# Fitting a minibinder to a mussel cystatin-like protein

How do you cover a patch of hydrophobic side chains when it is spread over loops and strands and mixed with charged groups? A binder has to keep water off the greasy parts without burying a charge that has no partner. That is the problem posed by this site on a cystatin-A-like protein from Mytilus. All structures and binding effects here are model predictions, and experiments might show something different.

The target, possibly one domain of the full protein: MADIIIGGYEDEQRSDVEVQALVDNNPEMRTDVQRARHGIDPGHMTSLTYRRQIVAGTNFIVKVFTENNEYLLLFIFQSLPYTKEQPKLTSLRVTSAIETF

The starting binder, 70 residues long: SISEAELERNVDRLVAAARREREEMRRRRREQGLDLGPFGNLDLDDPELREGLREHYRELVEEEERRQQQ

Computed backbone of the complex, before any changes:
């Protein structure tokens, strides 16, 4: 049997190209982060680590490093493919290089 | 491979998990005024969602099986 965690967050793990794409391929992601940061444009956001929560779709917590030399945790919901929705920033908070989450 | 009964049980678990998480997020967001977006708008009783969840769970099982064979 496969060991799939449903409803809980998986352990923090190093990012990959698919997680980076959640941040890069949605043109609204950077704008939404800027709005939540009260106008501070993050620039390019490099994903470092993430946690994943399997629900009816997928919630992600992604630690990113910004062009402002800040670390952020982005909370992102990825809808199921049939919905044709883009991944959506639901929340963010400022973090540090060393904080585990 | 997954039996139909196992698939349906795990789709039920995905729905329940989404319902619990959405309620928790709504509680926190009432305090902070944030928007849940598409997650808040899911119709958890929609048969189309349920079919999407079957495909989602099958993909998760295949992904995990590939990881265990590395």
């Amino acid at each position: 049997m496969a060991d799939i965690i449903i409803g809980g967050y998986e352990d923090e793990q190093r990012s990959d190209v698919e997680v980076q794409a959640l941040v890069d391929n949605n043109p609204e992601m950077r704008t939404d982060v800027q709005r939540a940061r009260h106008g501070i444009d993050p620039g390019h956001m490099t994903s470092l680590t993430y946690r994943r929560q399997i629900v009816a779709g997928t919630n992600f917590i992604v630690k990113v490093f910004t062009e402002n030399n800040e670390y952020l945790l982005l909370f992102i919901f990825q809808s199921l493919p049939y919905t044709k929705e883009q991944p959506k920033l639901t929340s963010l908070r400022v973090t540090s290089a060393i904080e585990t989450f | 491979s997954i039996s139909e009964a196992e698939l349906e049980r795990n789709v039920d678990r995905l729905v329940a998990a989404a319902r619990r998480e959405r309620e928790e997020m709504r509680r926190r967001r009432r305090e902070q005024g944030l928007d849940l977006g598409p997650f808040g708008n899911l119709d958890l009783d929609d048969p189309e969602l349920r079919e999407g969840l079957r495909e989602h769970y099958r993909e998760l099982v295949e992904e995990e099986e590939r990881r265990q064979q590395q």

The binder meets the target with two helices and the loop between them. Each variant is built from the best design so far, the baseline, and compared with it.

1. Once F39M is made, the predicted interaction is about as strong as the baseline's. This loop phenylalanine rests against target V55 and F77, and methionine keeps both partners, although binder E21 stops packing against target Q53. The mutation is not kept.

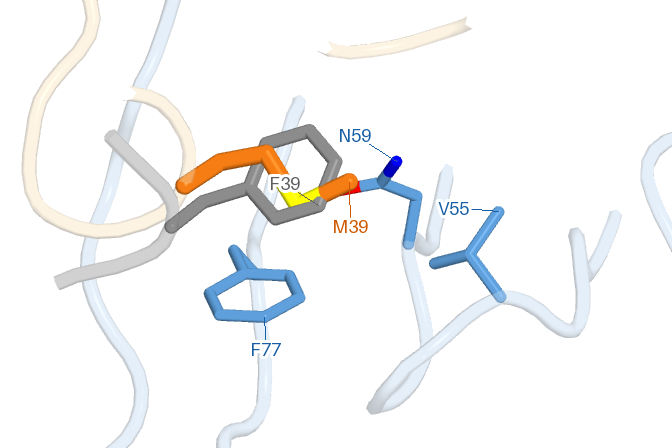
F39M near target V55, N59 and F77, with the old side chain gray, the new one orange and target residues blue. In every panel, a dashed line is a polar contact in that particular model; some don't hold up in repeat predictions, and the text doesn't count them.

2. The binder bearing R13K, F39L and L60R is predicted to engage the target less tightly. K13 still touches target I6, and L39 adds target A56 to its position's partners. In helix 2, R60 retains contact with target I54 but brings a positive charge close to target R52. Repulsion is a plausible cost, as is the lost hydrogen bond from binder E21 to target Q53. The baseline stands.

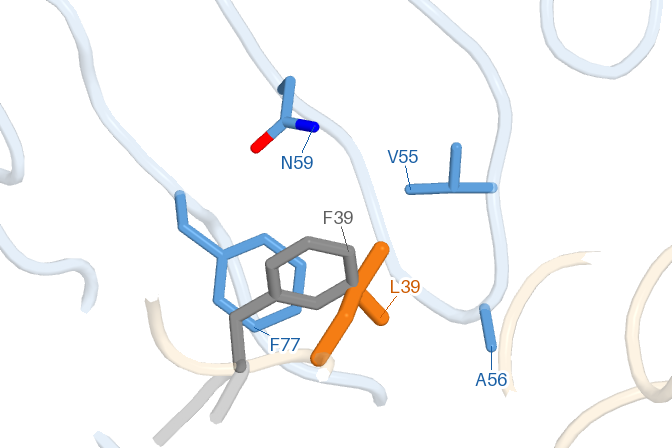
F39L with target V55, A56, N59 and F77.

3. For N41R, the computed verdict on binding is favorable. The loop asparagine has no lasting target contact, whereas the longer, positively charged arginine forms a salt bridge with target E85. That new pairing probably explains the gain, and N41R joins the baseline.

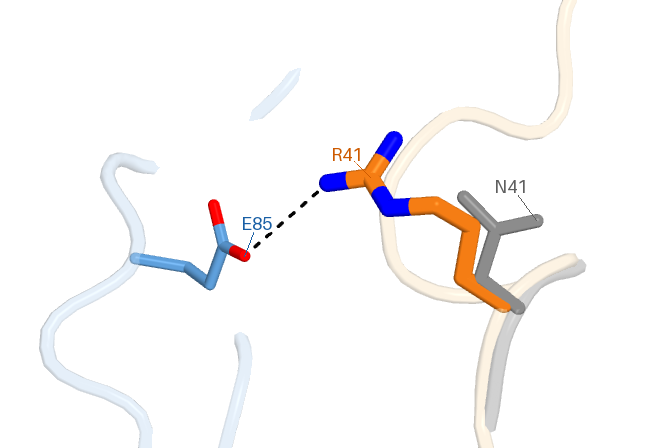
N41R with target E85.

4. Note that L49V, G52E and H56Y together are expected to weaken the complex greatly. In helix 2, Y56 gains hydrogen bonds to target T58 and the G57 backbone, and E52 meets target Y82. However, the shorter V49 only grazes Y82, and binder P38 loses target F77 and K88. These losses may outweigh the additions, and all three mutations are dropped.

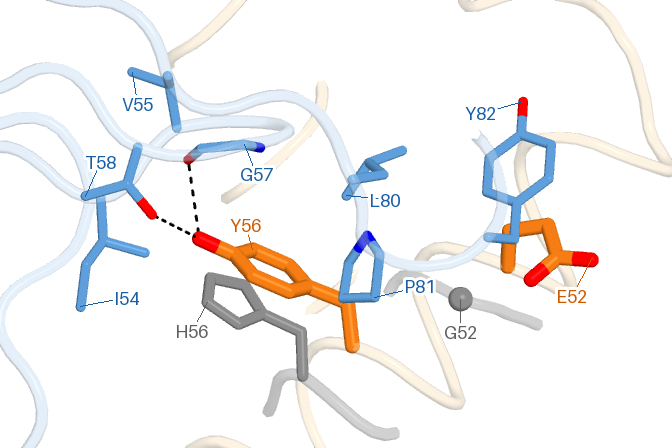
H56Y and G52E with target residues including G57, T58, L80 and Y82.

5. If you make R67M, predicted binding stays about level. Neither side chain makes steady contact with the target from this end of helix 2, so removing the charge seems to matter little. R67 stays.

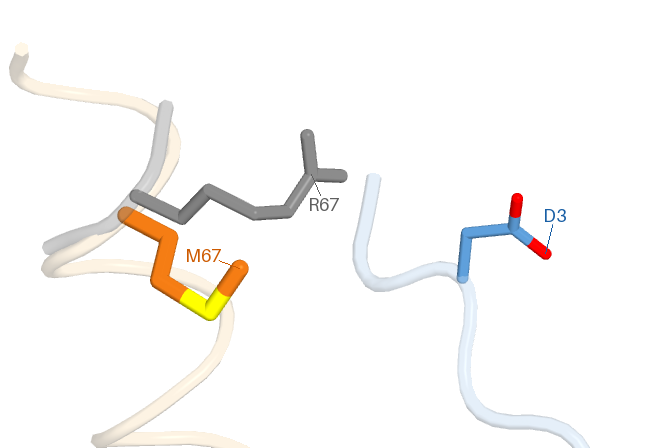
R67M with target D3.

6. My read on L36Q, G37E and Q68I is a large predicted loss in affinity. Loop residues 36 and 37 give up faint contacts with target T90 and K88, while position 68 stays peripheral. Nearby, binder P38 loses target F77 and E85, and binder F39 loses target V55. Glycine permits unusual backbone angles, so replacing it may distort the loop, but its effect is not isolated. Nothing is kept.

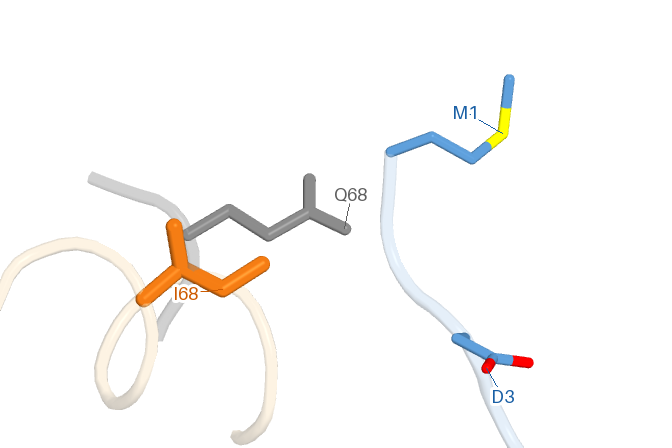
Q68I with target M1 and D3.

7. Once L53A is made, the modelled interaction is severely undermined. From helix 2, leucine reaches target A56 and L80. With alanine, the binder adopts a different pose in which position 53 touches target Y82. Leucine's bulk appears to help seat the helix, and L53 remains.

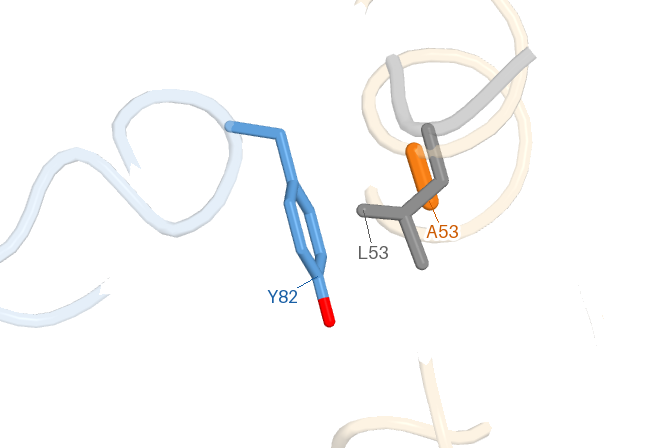
L53A with target Y82.

8. The binder bearing L14F, L34H and F39L is predicted to hold the target far less tightly. In the baseline, L14 in helix 1 nestles against target I6, I54 and V55, while in the loop L34 meets target S91 and F39 meets V55 and F77. The variant cannot be placed reliably, so there are no new contacts to explain the result. It is discarded.

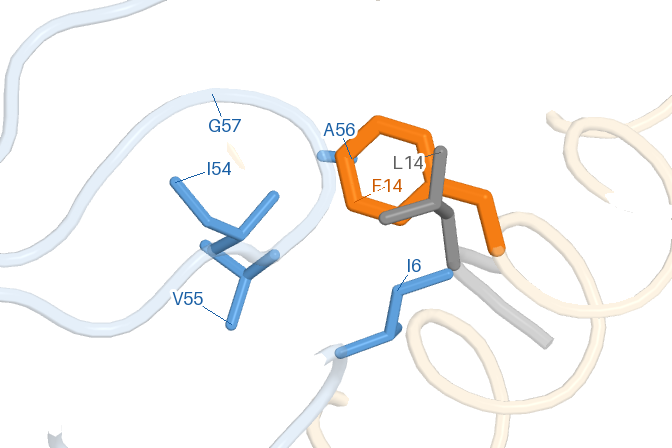
L14F with target I6, I54, V55, A56 and G57.

9. F39M is evaluated on the baseline carrying R41, and the predicted effect is favorable. Methionine keeps target F77 but gives up V55, so these contacts do not explain the gain. The same mutation is neutral in variant 1, suggesting that its value may depend on the surrounding loop. F39M is carried forward.

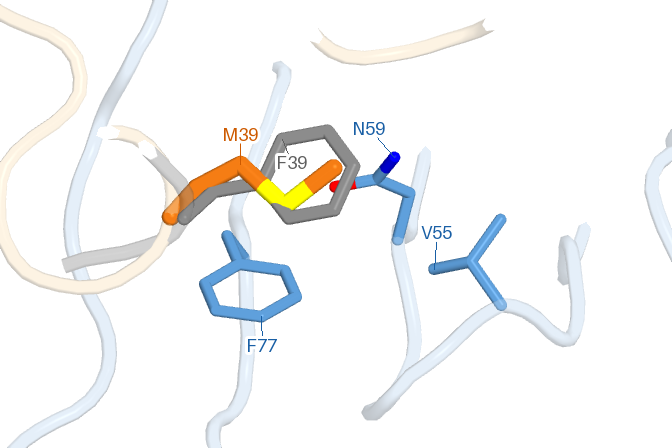
F39M with target V55, N59 and F77.

10. R20K, D35E and L36V are expected to weaken the complex. D35 holds target K88 through a salt bridge and a backbone hydrogen bond, and glutamate keeps neither despite its identical charge. Positions 20 and 36 lose only glancing contacts. Loop geometry seems to matter alongside charge, though either loop mutation could disturb it. The baseline is unchanged.

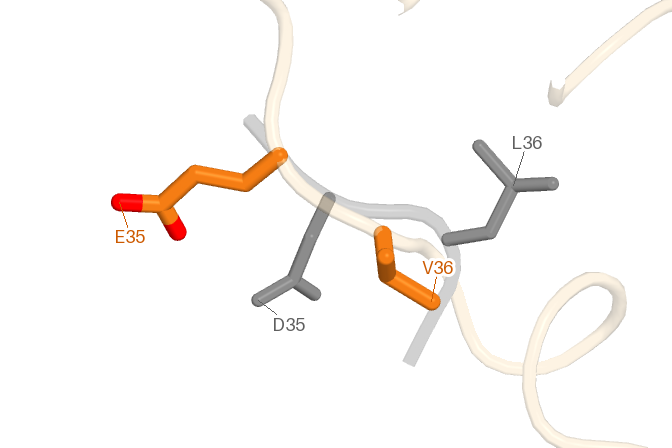
D35E and L36V, with the old binder overlaid on the new pose.

11. If you make L44Y, Y57V and Q68K, predicted binding falls sharply. Y57 in helix 2 covers target I4 and I6, while the smaller valine has no steady partner. The pose shifts, and binder R13 and L14 also lose I6. Because L44 and Q68 only brush the target, the missing ring is the likeliest cause, though it is not tested alone. None is retained.

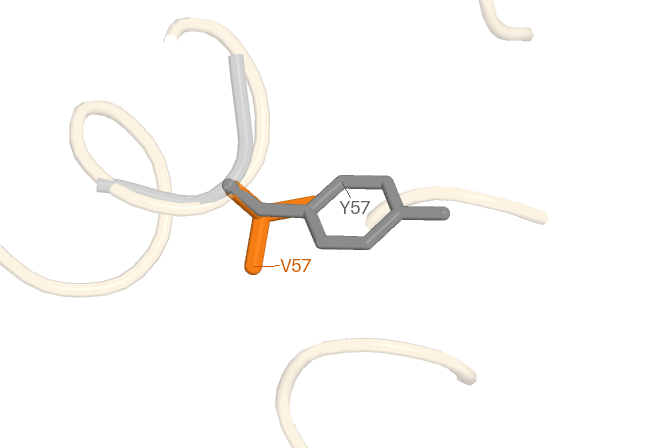
Y57V, with the old binder overlaid on the new pose.

12. My read on E21V, G52E and E64I is probably no real difference in computed affinity. In helix 1, V21 trades a hydrogen bond to target Q53 for nonpolar contact with target V55. E52 leans on target Y82 as the backbone of binder L49 loses its hydrogen bond there, and I64 keeps target A2. The exchanges may cancel, and the baseline holds.

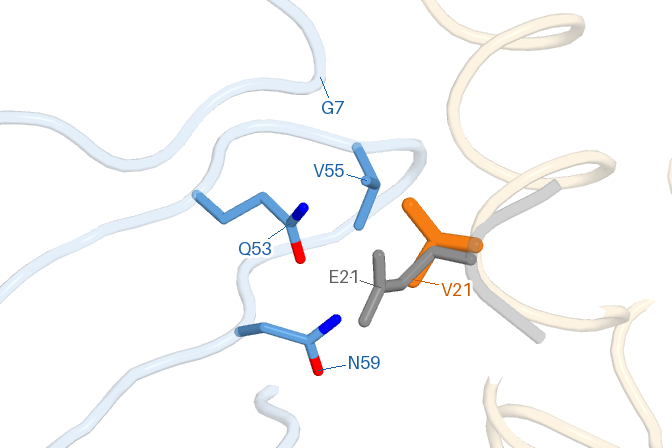
E21V with target G7, Q53, V55 and N59.

13. Once L53A is made in the baseline carrying M39, the predicted interaction is again greatly weakened. As before, position 53 exchanges target A56 and L80 for Y82 in an altered pose. The loop methionine apparently cannot compensate, so leucine stays.

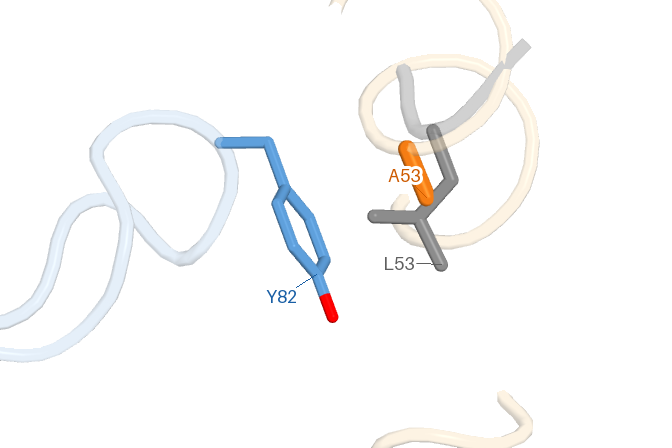
L53A beside target Y82.

14. The binder bearing D35Q, M39F and H56L is expected to engage the target less tightly. F39 regains target V55 and L56 keeps target L80, but the uncharged Q35 lets go of target K88. The salt bridge from binder R41 to target E85 disappears too. As in variant 10, a loosened loop is a reasonable explanation. These mutations are left behind.

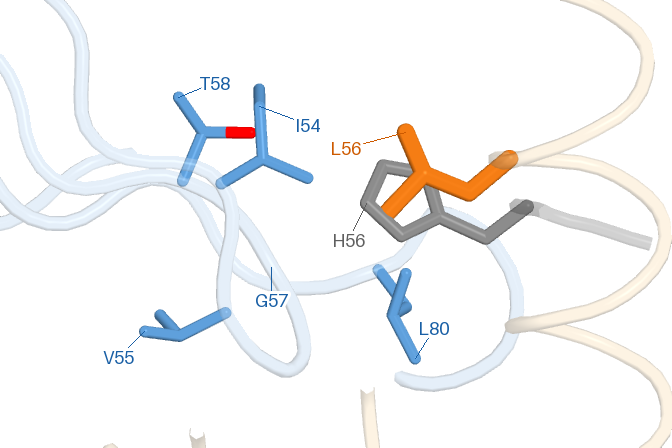
H56L with target I54, V55, G57, T58 and L80.

15. For E24R, L42M and H56W, the computed call is favorable. Where histidine packs only against target L80, tryptophan's broad ring spans target I54, G57, L80 and P81. In the loop, M42 turns a light touch on target A56 and F77 into full packing. R24, like E24, has no steady partner. The added nonpolar burial plausibly outweighs a lost salt bridge between binder E63 and target R52, though no single mutation can claim the credit. All three enter the baseline.

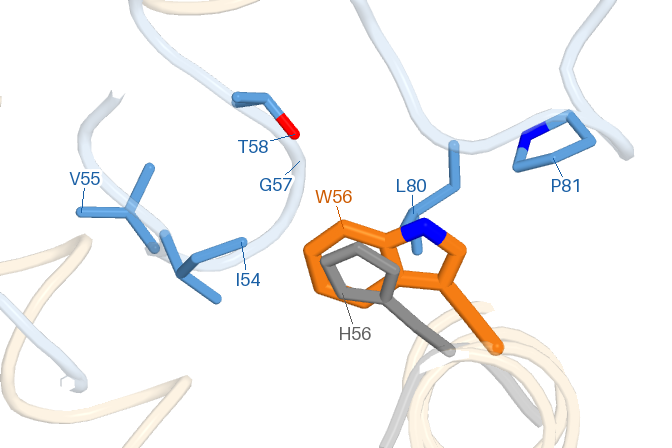
H56W with target residues including I54, G57, L80 and P81.

16. G33N is expected to leave the strength of the complex essentially unchanged. Both glycine and asparagine merely skim target R35 from the loop, offering little to gain or lose. G33 stays.

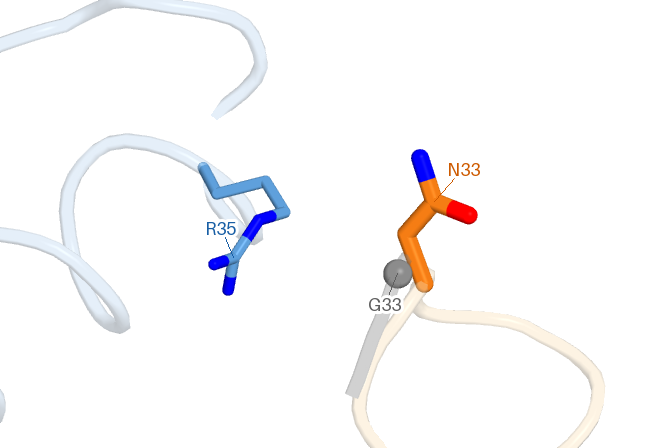
G33N with target R35.

The best design overall is variant 15, which carries E24R, F39M, N41R, L42M and H56W. It is predicted to bind far better than the starting design, and its interface is modelled with confidence.

Its sequence: SISEAELERNVDRLVAAARRERERMRRRRREQGLDLGPMGRMDLDDPELREGLREWYRELVEEEERRQQQ

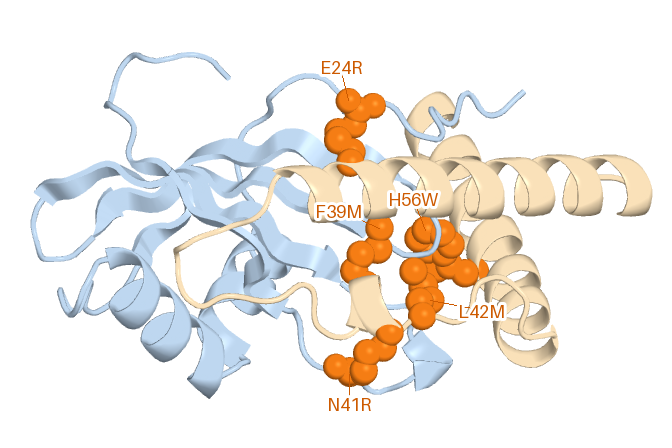
The final complex, with the target pale blue, the binder pale orange and side chains that differ from the start as orange spheres.

So what does this target want? The predictions favor substantial hydrophobic side chains on the binder's helices: L14 against target I6 and V55, L53 against A56 and L80, and Y57 against I4. The evidence is cleanest for L53, which is mutated on its own. Tryptophan at 56 and methionine at 42 extend this cover and are favored as part of a group with R24.

In the binder's loop, the predictions favor methionine at 39 beside target F77, flanked by charges that complement the target's: aspartate at 35 for K88 and arginine at 41 for E85. They argue against cutting L53 down to alanine. With less certainty, because those mutations come in groups, they also argue against shrinking L49 or Y57, reworking loop positions 35 to 37, and placing a positive charge at position 60 beside target R52.